The target is a GerMN domain-containing protein from Pseudonocardiaceae.

Target sequence: MRRLVVAVVLLVTGCGVRPTDPIAGSPATGALVFLVRNDAVEPVLRATRHQTDPSAALRLLAEGPSEVEQANGYRSEVPREAEPMTIEDTTVTLPIDVTTLSTVAMTQIACTAAAPGPVTLRGGGHTRGPVGCPG

Starting nanobody, numbered sequentially along the chain: QVQLVESGGGLVRPGGSLRLSCAASGSFFRILAMGWYRQAPGKQRELVARILYTGRTDYADSVKGRFTISRDNAKNAVYLQMNSLKPEDTAVYYCNALILGREPAEYWGQGTQVTVSS

Backbone model:
């Protein structure tokens, strides 16, 4: 599974993300990362052999889109400096000033955190939110 | 276990119409995205149309205005109405879904051939 415009995900630049096995019943699993495409926040499956917890998904979010995801038009407004993000209950703590986050970045974090409700973002001595994942 | 069941392909003349259907069956918490990709011989698979759980839709530029994706949440199904078909639309069309069960997973259908030819 991969994506050019494909596969969760993927591939133009000679990467290996052309999904070559359109086989029913053979799912790819991974972590959900919420990225931006066409100015909307969308779930993207980041393939991984290990189940991930919310903090691991937030780490993947802060790393930004893969080469394949970028080729498929995905971008992120979450800065790399947002890592490490930790979550406890519905509070996400960031090492940066959360007032610098765009509304889109806040939505990406809330959706990727997969919390049971809207999240509060804390960082730089400021608090933002609560912010939920629309949908 | 989740399965995608596709139908609706076939042979049609240029300017004609087809409707593709895809339904998700099995046990899962939520469908996050569903849609269609296509692959023509010698070409890479490309997104055709996709609908997210929010209701937002995406279309490839080449099909905008001619194709419409819709969904039936009660049946966990999506439909691709393809109008004004052109020979360039000839491809195998694959249903694709991003589904949240115990963990998130991406599923593909078996593919259905659409052929637009005189």
């Amino acid at each position: 599974m991969r994506r050019l415009v494909v596969a969760v995900v993927l591939l133009v630049t000679g990467c290996g993300v052309r999904p070559t096995d359109p086989i029913a019943g053979s799912p790819a699993t991974g972590a959900l990362v919420f990225l931006v495409r066409n100015d909307a926040v969308e779930p993207v499956l980041r393939a991984t052999r290990h189940q991930t917890d919310p903090s691991a998904a937030l780490r993947l979010l802060a790393e930004g889109p893969s080469e394949v995801e970028q080729a498929n038009g995905y971008r992120s407004e979450v800065p790399r400096e947002a890592e490490p993000m930790t979550i406890e209950d519905t509070t996400v703590t960031l090492p940066i000033d959360v007032t610098t986050l765009s509304t889109v970045a806040m939505t990406q974090i809330a959706c990727t955190a997969a919390a049971p409700g809207p999240v509060t973002l804390r960082g730089g001595g400021h608090t933002r939110g609560p912010v939920g994942c629309p949908g | 276990q989740v399965q995608l069941v596709e139908s609706g392909g076939g042979l049609v003349r240029p300017g004609g119409s087809l409707r593709l259907s895809c339904a998700a069956s099995g046990s899962f918490f939520r469908i996050l995205a569903m849609g269609w990709y296509r692959q023509a011989p010698g070409k890479q698979r490309e997104l055709v149309a996709r609908i997210l759980y929010t209701g937002r839709t995406d279309y490839a530029d080449s099909v905008k205005g001619r194709f419409t994706i819709s969904r039936d949440n009660a049946k966990n199904a999506v439909y691709l109405q393809m109008n004004s078909l052109k020979p360039e639309d000839t491809a195998v069309y694959y249903c694709n879904a991003l589904i949240l069960g115990r963990e998130p997973a991406e599923y593909w259908g078996q593919g259905t051939q659409v052929t637009v030819s005189s």

Nothing here has been measured: the structures and the binding outcomes are all computed predictions.

We begin in the binder's CDR3 with L98→F + P104→I. Relative to the starting design, our incumbent, the pair seems to strongly disfavor complex formation. L98 normally rests against target L32, P43 and L45, and P104 against target A31, L32 and L45. The mutant has no reliable pose. Larger side chains may crowd this hydrophobic patch, but we cannot say which mutation is responsible.

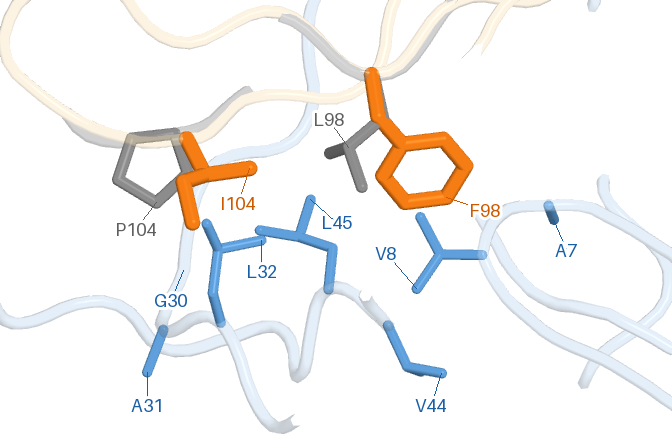
L98→F + P104→I laid onto the earlier pose near target L32 and L45, with old side chains gray, new ones orange and target residues blue. Here and below, any dashes link polar atoms that lie close in one sampled model; the description keeps to bonds found in a majority of the models.

Engineered into the incumbent, L98→V is predicted to loosen binding greatly. Again the model cannot place the binder with confidence. Valine is hydrophobic too, but it is shorter and branches near the backbone, so it probably cannot span target L32, P43 and L45 as leucine does.

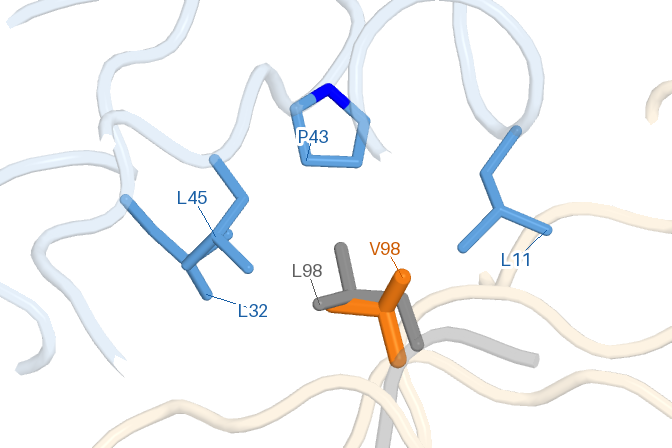
L98→V beside target L32, P43 and L45.

The computed outcome of E103→R, also in CDR3, is a gain in binding. Glutamate simply leans on target T29. Arginine hydrogen-bonds to T29 and to the backbone of target T48 and H50, while binder P104 gives up its contact with target L45. A long side chain tipped with hydrogen-bond donors appears to suit this loop. The mutant becomes our incumbent.

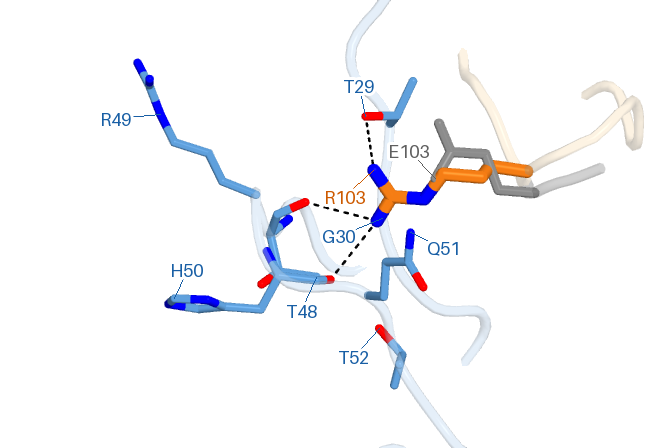
E103→R with target T29, T48 and H50.

Now to CDR2. Relative to the incumbent, D58→T seems to favor complex formation. The aspartate hydrogen-bonds to target N38, but sits near target E42, another negative charge. Threonine hydrogen-bonds to target R37 and E42 and nestles against N38 and E42. Binder framework residue L47 also gains contacts with target R37 and N72. Trading repulsion for a hydrogen bond is the likely benefit, and we carry T58 forward alongside R103.

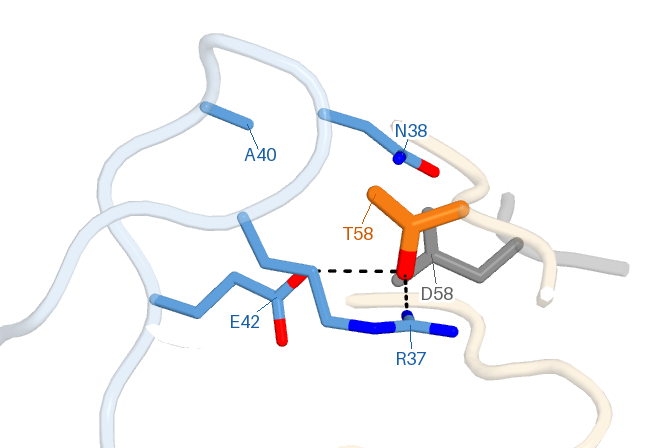
D58→T among target R37, N38 and E42.

Engineered into this incumbent, the CDR2 mutation T54→N is expected to loosen binding. Both side chains touch target G135, and binder R56 loses a hydrogen bond to the backbone of target N38. These contacts offer no clear explanation. We keep threonine.

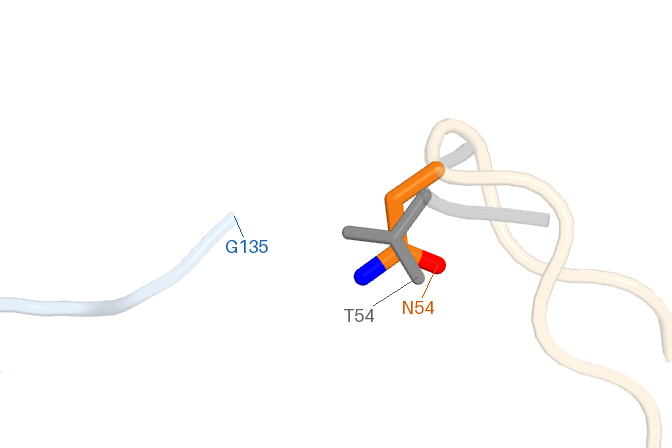
T54→N next to target G135.

The predicted outcome of R103→S is a large loss of binding. Arginine's hydrogen bonds to target T29, T48 and H50 vanish, and serine finds no lasting partner. Binder P104 also loses its backbone hydrogen bond to target G30. Serine can donate a hydrogen bond, but presumably lacks the reach, so arginine stays.

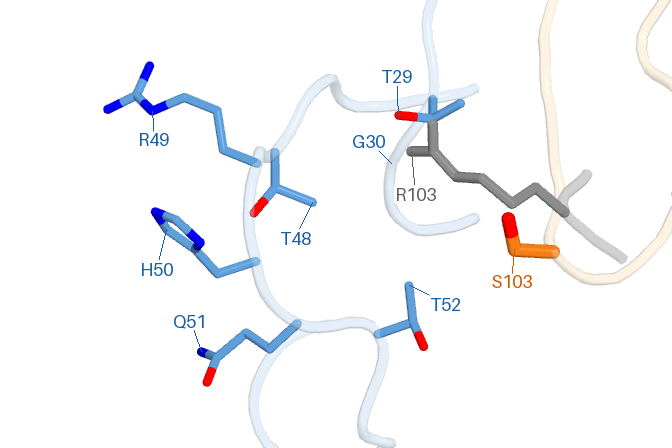
R103→S near target T29, T48 and H50.

Relative to the incumbent, Y59→W + G101→S seems to favor complex formation. In CDR2, tryptophan retains tyrosine's backbone hydrogen bonds to target R37 and N38, and adds packing against N38. In CDR3, neither glycine nor serine at 101 holds a steady target contact. The broader ring is a plausible contributor, but serine could act through the shape of the loop, so we cannot assign the credit. Both mutations join the incumbent.

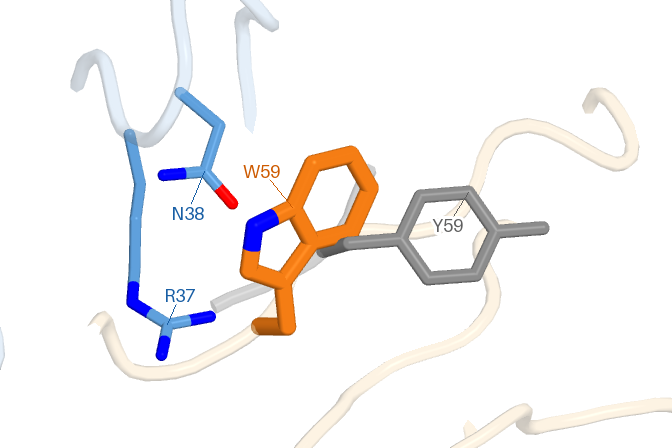
Y59→W against target R37 and N38.

Engineered into the incumbent, the reversion T58→D is predicted to loosen binding. Aspartate makes a salt bridge with target R37 and a hydrogen bond to N38, but replaces threonine's hydrogen bond to E42 with a like-charge encounter. Binder W59 loses its hold on target N38, although binder R56 gains a salt bridge with E42. Notice that new salt bridges need not help: with opposite charges side by side on the target, a neutral hydroxyl appears to serve better. T58 remains.

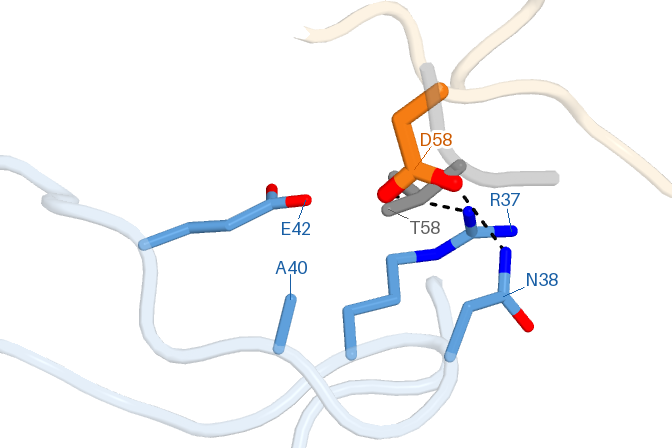
T58→D beside target R37, N38 and E42.

The computed outcome of T54→N + T58→D is a large loss of binding. N54 lies against target G135, which threonine only grazes, and D58 again pairs with R37 while sitting near E42. This time the pose shifts, binder R50 comes close to the like-charged target R37, and binder L47 loses R37 and N72. Each mutation was unfavorable alone, and their costs may compound. We take neither.

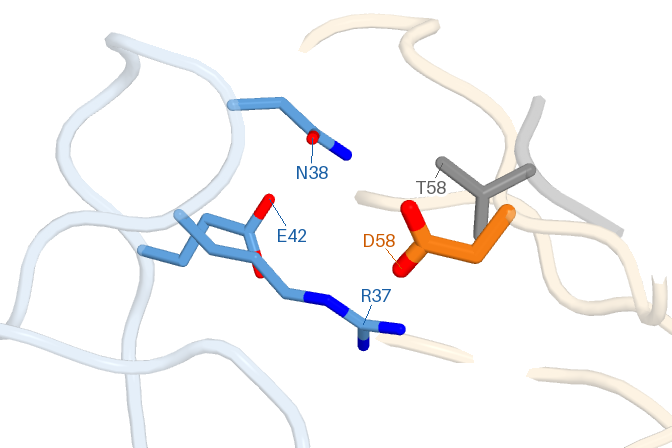
T58→D near target R37, N38 and E42, with the old binder laid onto the new pose.

Over in CDR1, R30→G seems to leave complex formation essentially unaffected relative to the incumbent. Neither residue engages the target steadily, which probably explains the tolerance. Binder T54 picks up contact with target G135, to no evident benefit, and the incumbent stands.

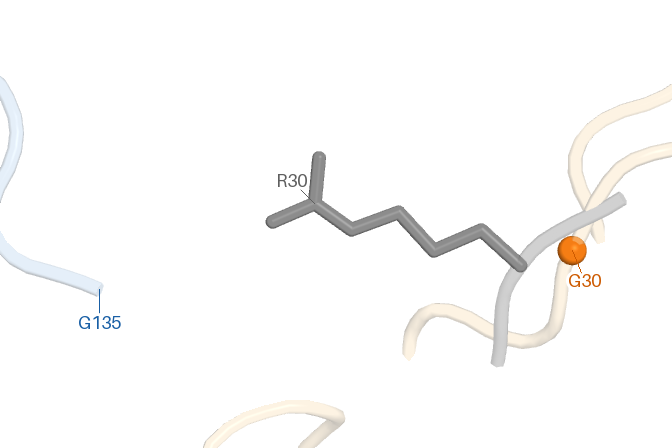
R30→G, shown with target G135.

Engineered into the incumbent, T58→Y is expected to loosen binding severely. Threonine fits among target R37, N38 and E42, whereas tyrosine yields no dependable pose. Both carry a neutral hydroxyl, so that alone is not enough. The aromatic ring is probably too bulky for the site.

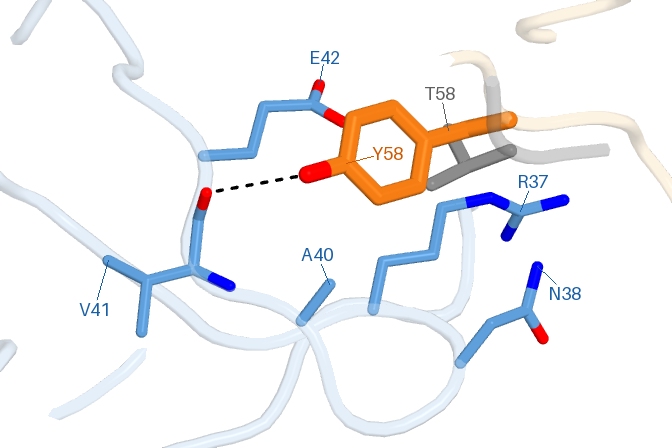
T58→Y with target R37, N38 and E42.

The predicted outcome of Y53→F + P104→V is a large loss of binding. In CDR2, Y53 hydrogen-bonds to the backbone of target P134 and rests on G135, while phenylalanine, lacking the hydroxyl, keeps neither contact. V104 preserves proline's contacts with target G30 and L32, but binder L98 slips off target L32 and L45. The missing hydroxyl, a disturbed CDR3 or both could be responsible. We discard the pair.

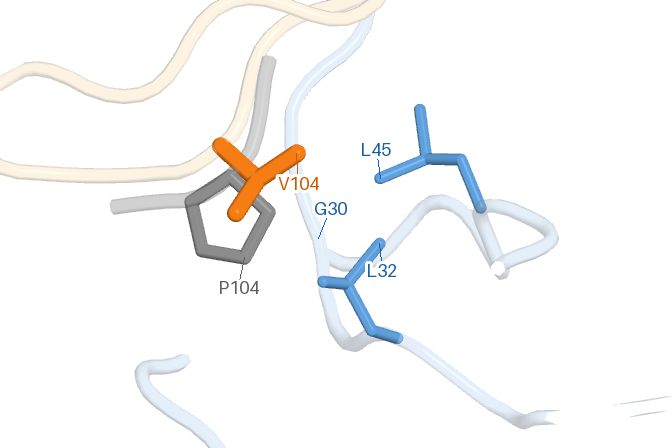
P104→V near target G30, L32 and L45.

Relative to the incumbent, R103→H seems to disfavor complex formation. Histidine packs against and hydrogen-bonds to target Q51, in place of arginine's bonds to T29 and the H50 backbone. Binder P104 regains target L45 but loses its bond to G30. Like serine, histidine is apparently too short to bridge arginine's partners, though it does find one of its own. R103 is retained.

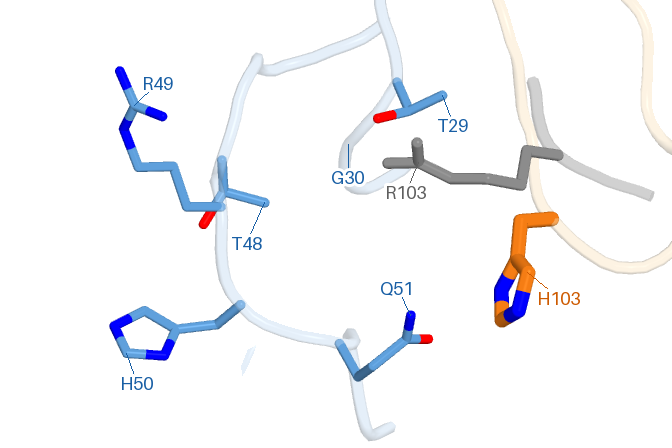
R103→H with target T29, H50 and Q51.

Engineered into the incumbent, the CDR2 mutation R50→V is predicted to loosen binding sharply. Arginine forms a salt bridge with target E42 and hydrogen-bonds to Y74 and the backbone of P43. Valine's side chain can do none of this, and no convincing pose emerges. That suggests R50 is an anchor, and it stays.

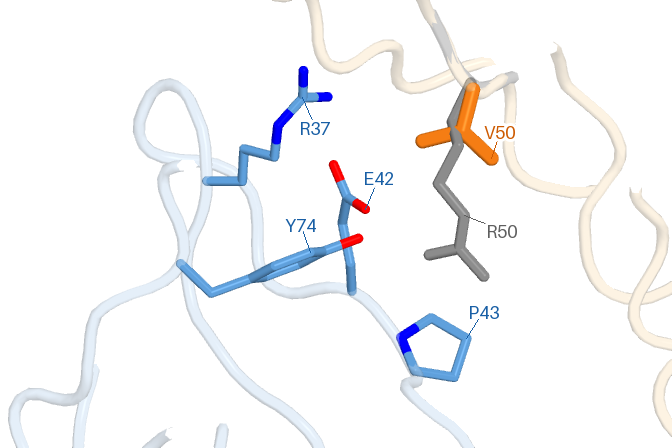
R50→V laid onto the earlier pose near target E42, P43 and Y74.

The computed outcome of W59→L is a loss of binding. Leucine keeps the backbone hydrogen bond to target N38, but loses the one to R37 and the packing on N38. Binder T58 also stops packing on target R37, and binder R103 releases target T29. Tyrosine and tryptophan both support the two backbone bonds, so an aromatic ring may help seat this stretch of CDR2. We keep tryptophan.

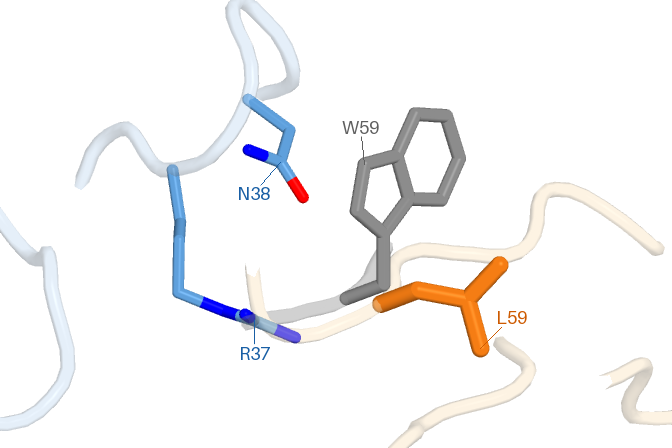
W59→L beside target R37 and N38.

Relative to the incumbent, P104→G seems to strongly disfavor complex formation. Proline packs against target L32 and makes a backbone hydrogen bond to G30, while the glycine mutant cannot be placed reliably. Glycine removes both the packing surface and the ring's restraint on the backbone, and either may matter. The incumbent is unchanged.

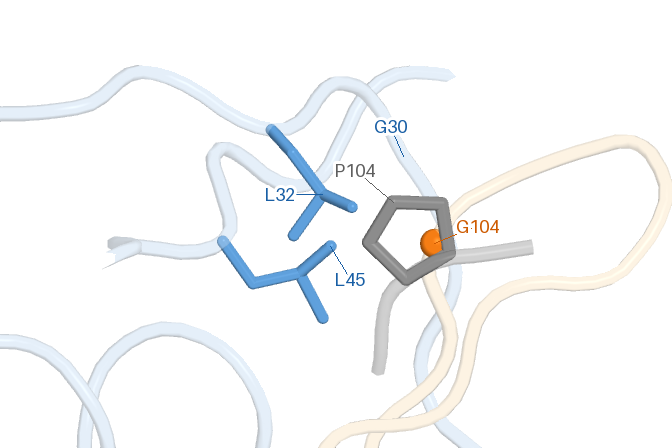
P104→G near target G30, L32 and L45.

Our best design therefore carries D58→T + Y59→W + G101→S + E103→R. It has a confidently modelled interface and is predicted to bind far better than the starting nanobody.

Its sequence is: QVQLVESGGGLVRPGGSLRLSCAASGSFFRILAMGWYRQAPGKQRELVARILYTGRTTWADSVKGRFTISRDNAKNAVYLQMNSLKPEDTAVYYCNALILSRRPAEYWGQGTQVTVSS

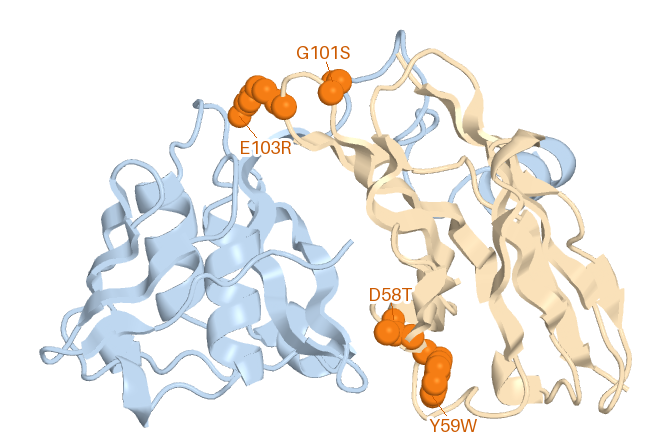
The final complex, with the target pale blue, the binder pale orange and the side chains that differ from the start as orange spheres.

So what does this target want? At its hydrophobic patch of L32, P43 and L45, the predictions favor leucine at binder position 98, supported by proline at 104. Toward target T29 and H50, they favor the reach and hydrogen-bond donors of arginine at binder 103. Around target R37, N38 and E42, they favor arginine at binder 50, a small neutral threonine at 58 and an aromatic residue at 59, tryptophan in our best design. Near target P134 and G135, they favor keeping binder T54 and probably Y53, though the latter was never changed alone.

The predictions argue against shortening the side chains at binder 50, 98 or 103, against glycine at 104, and against negative charge or bulk at 58. Binder position 30, with no steady target contact, appears to leave room for change.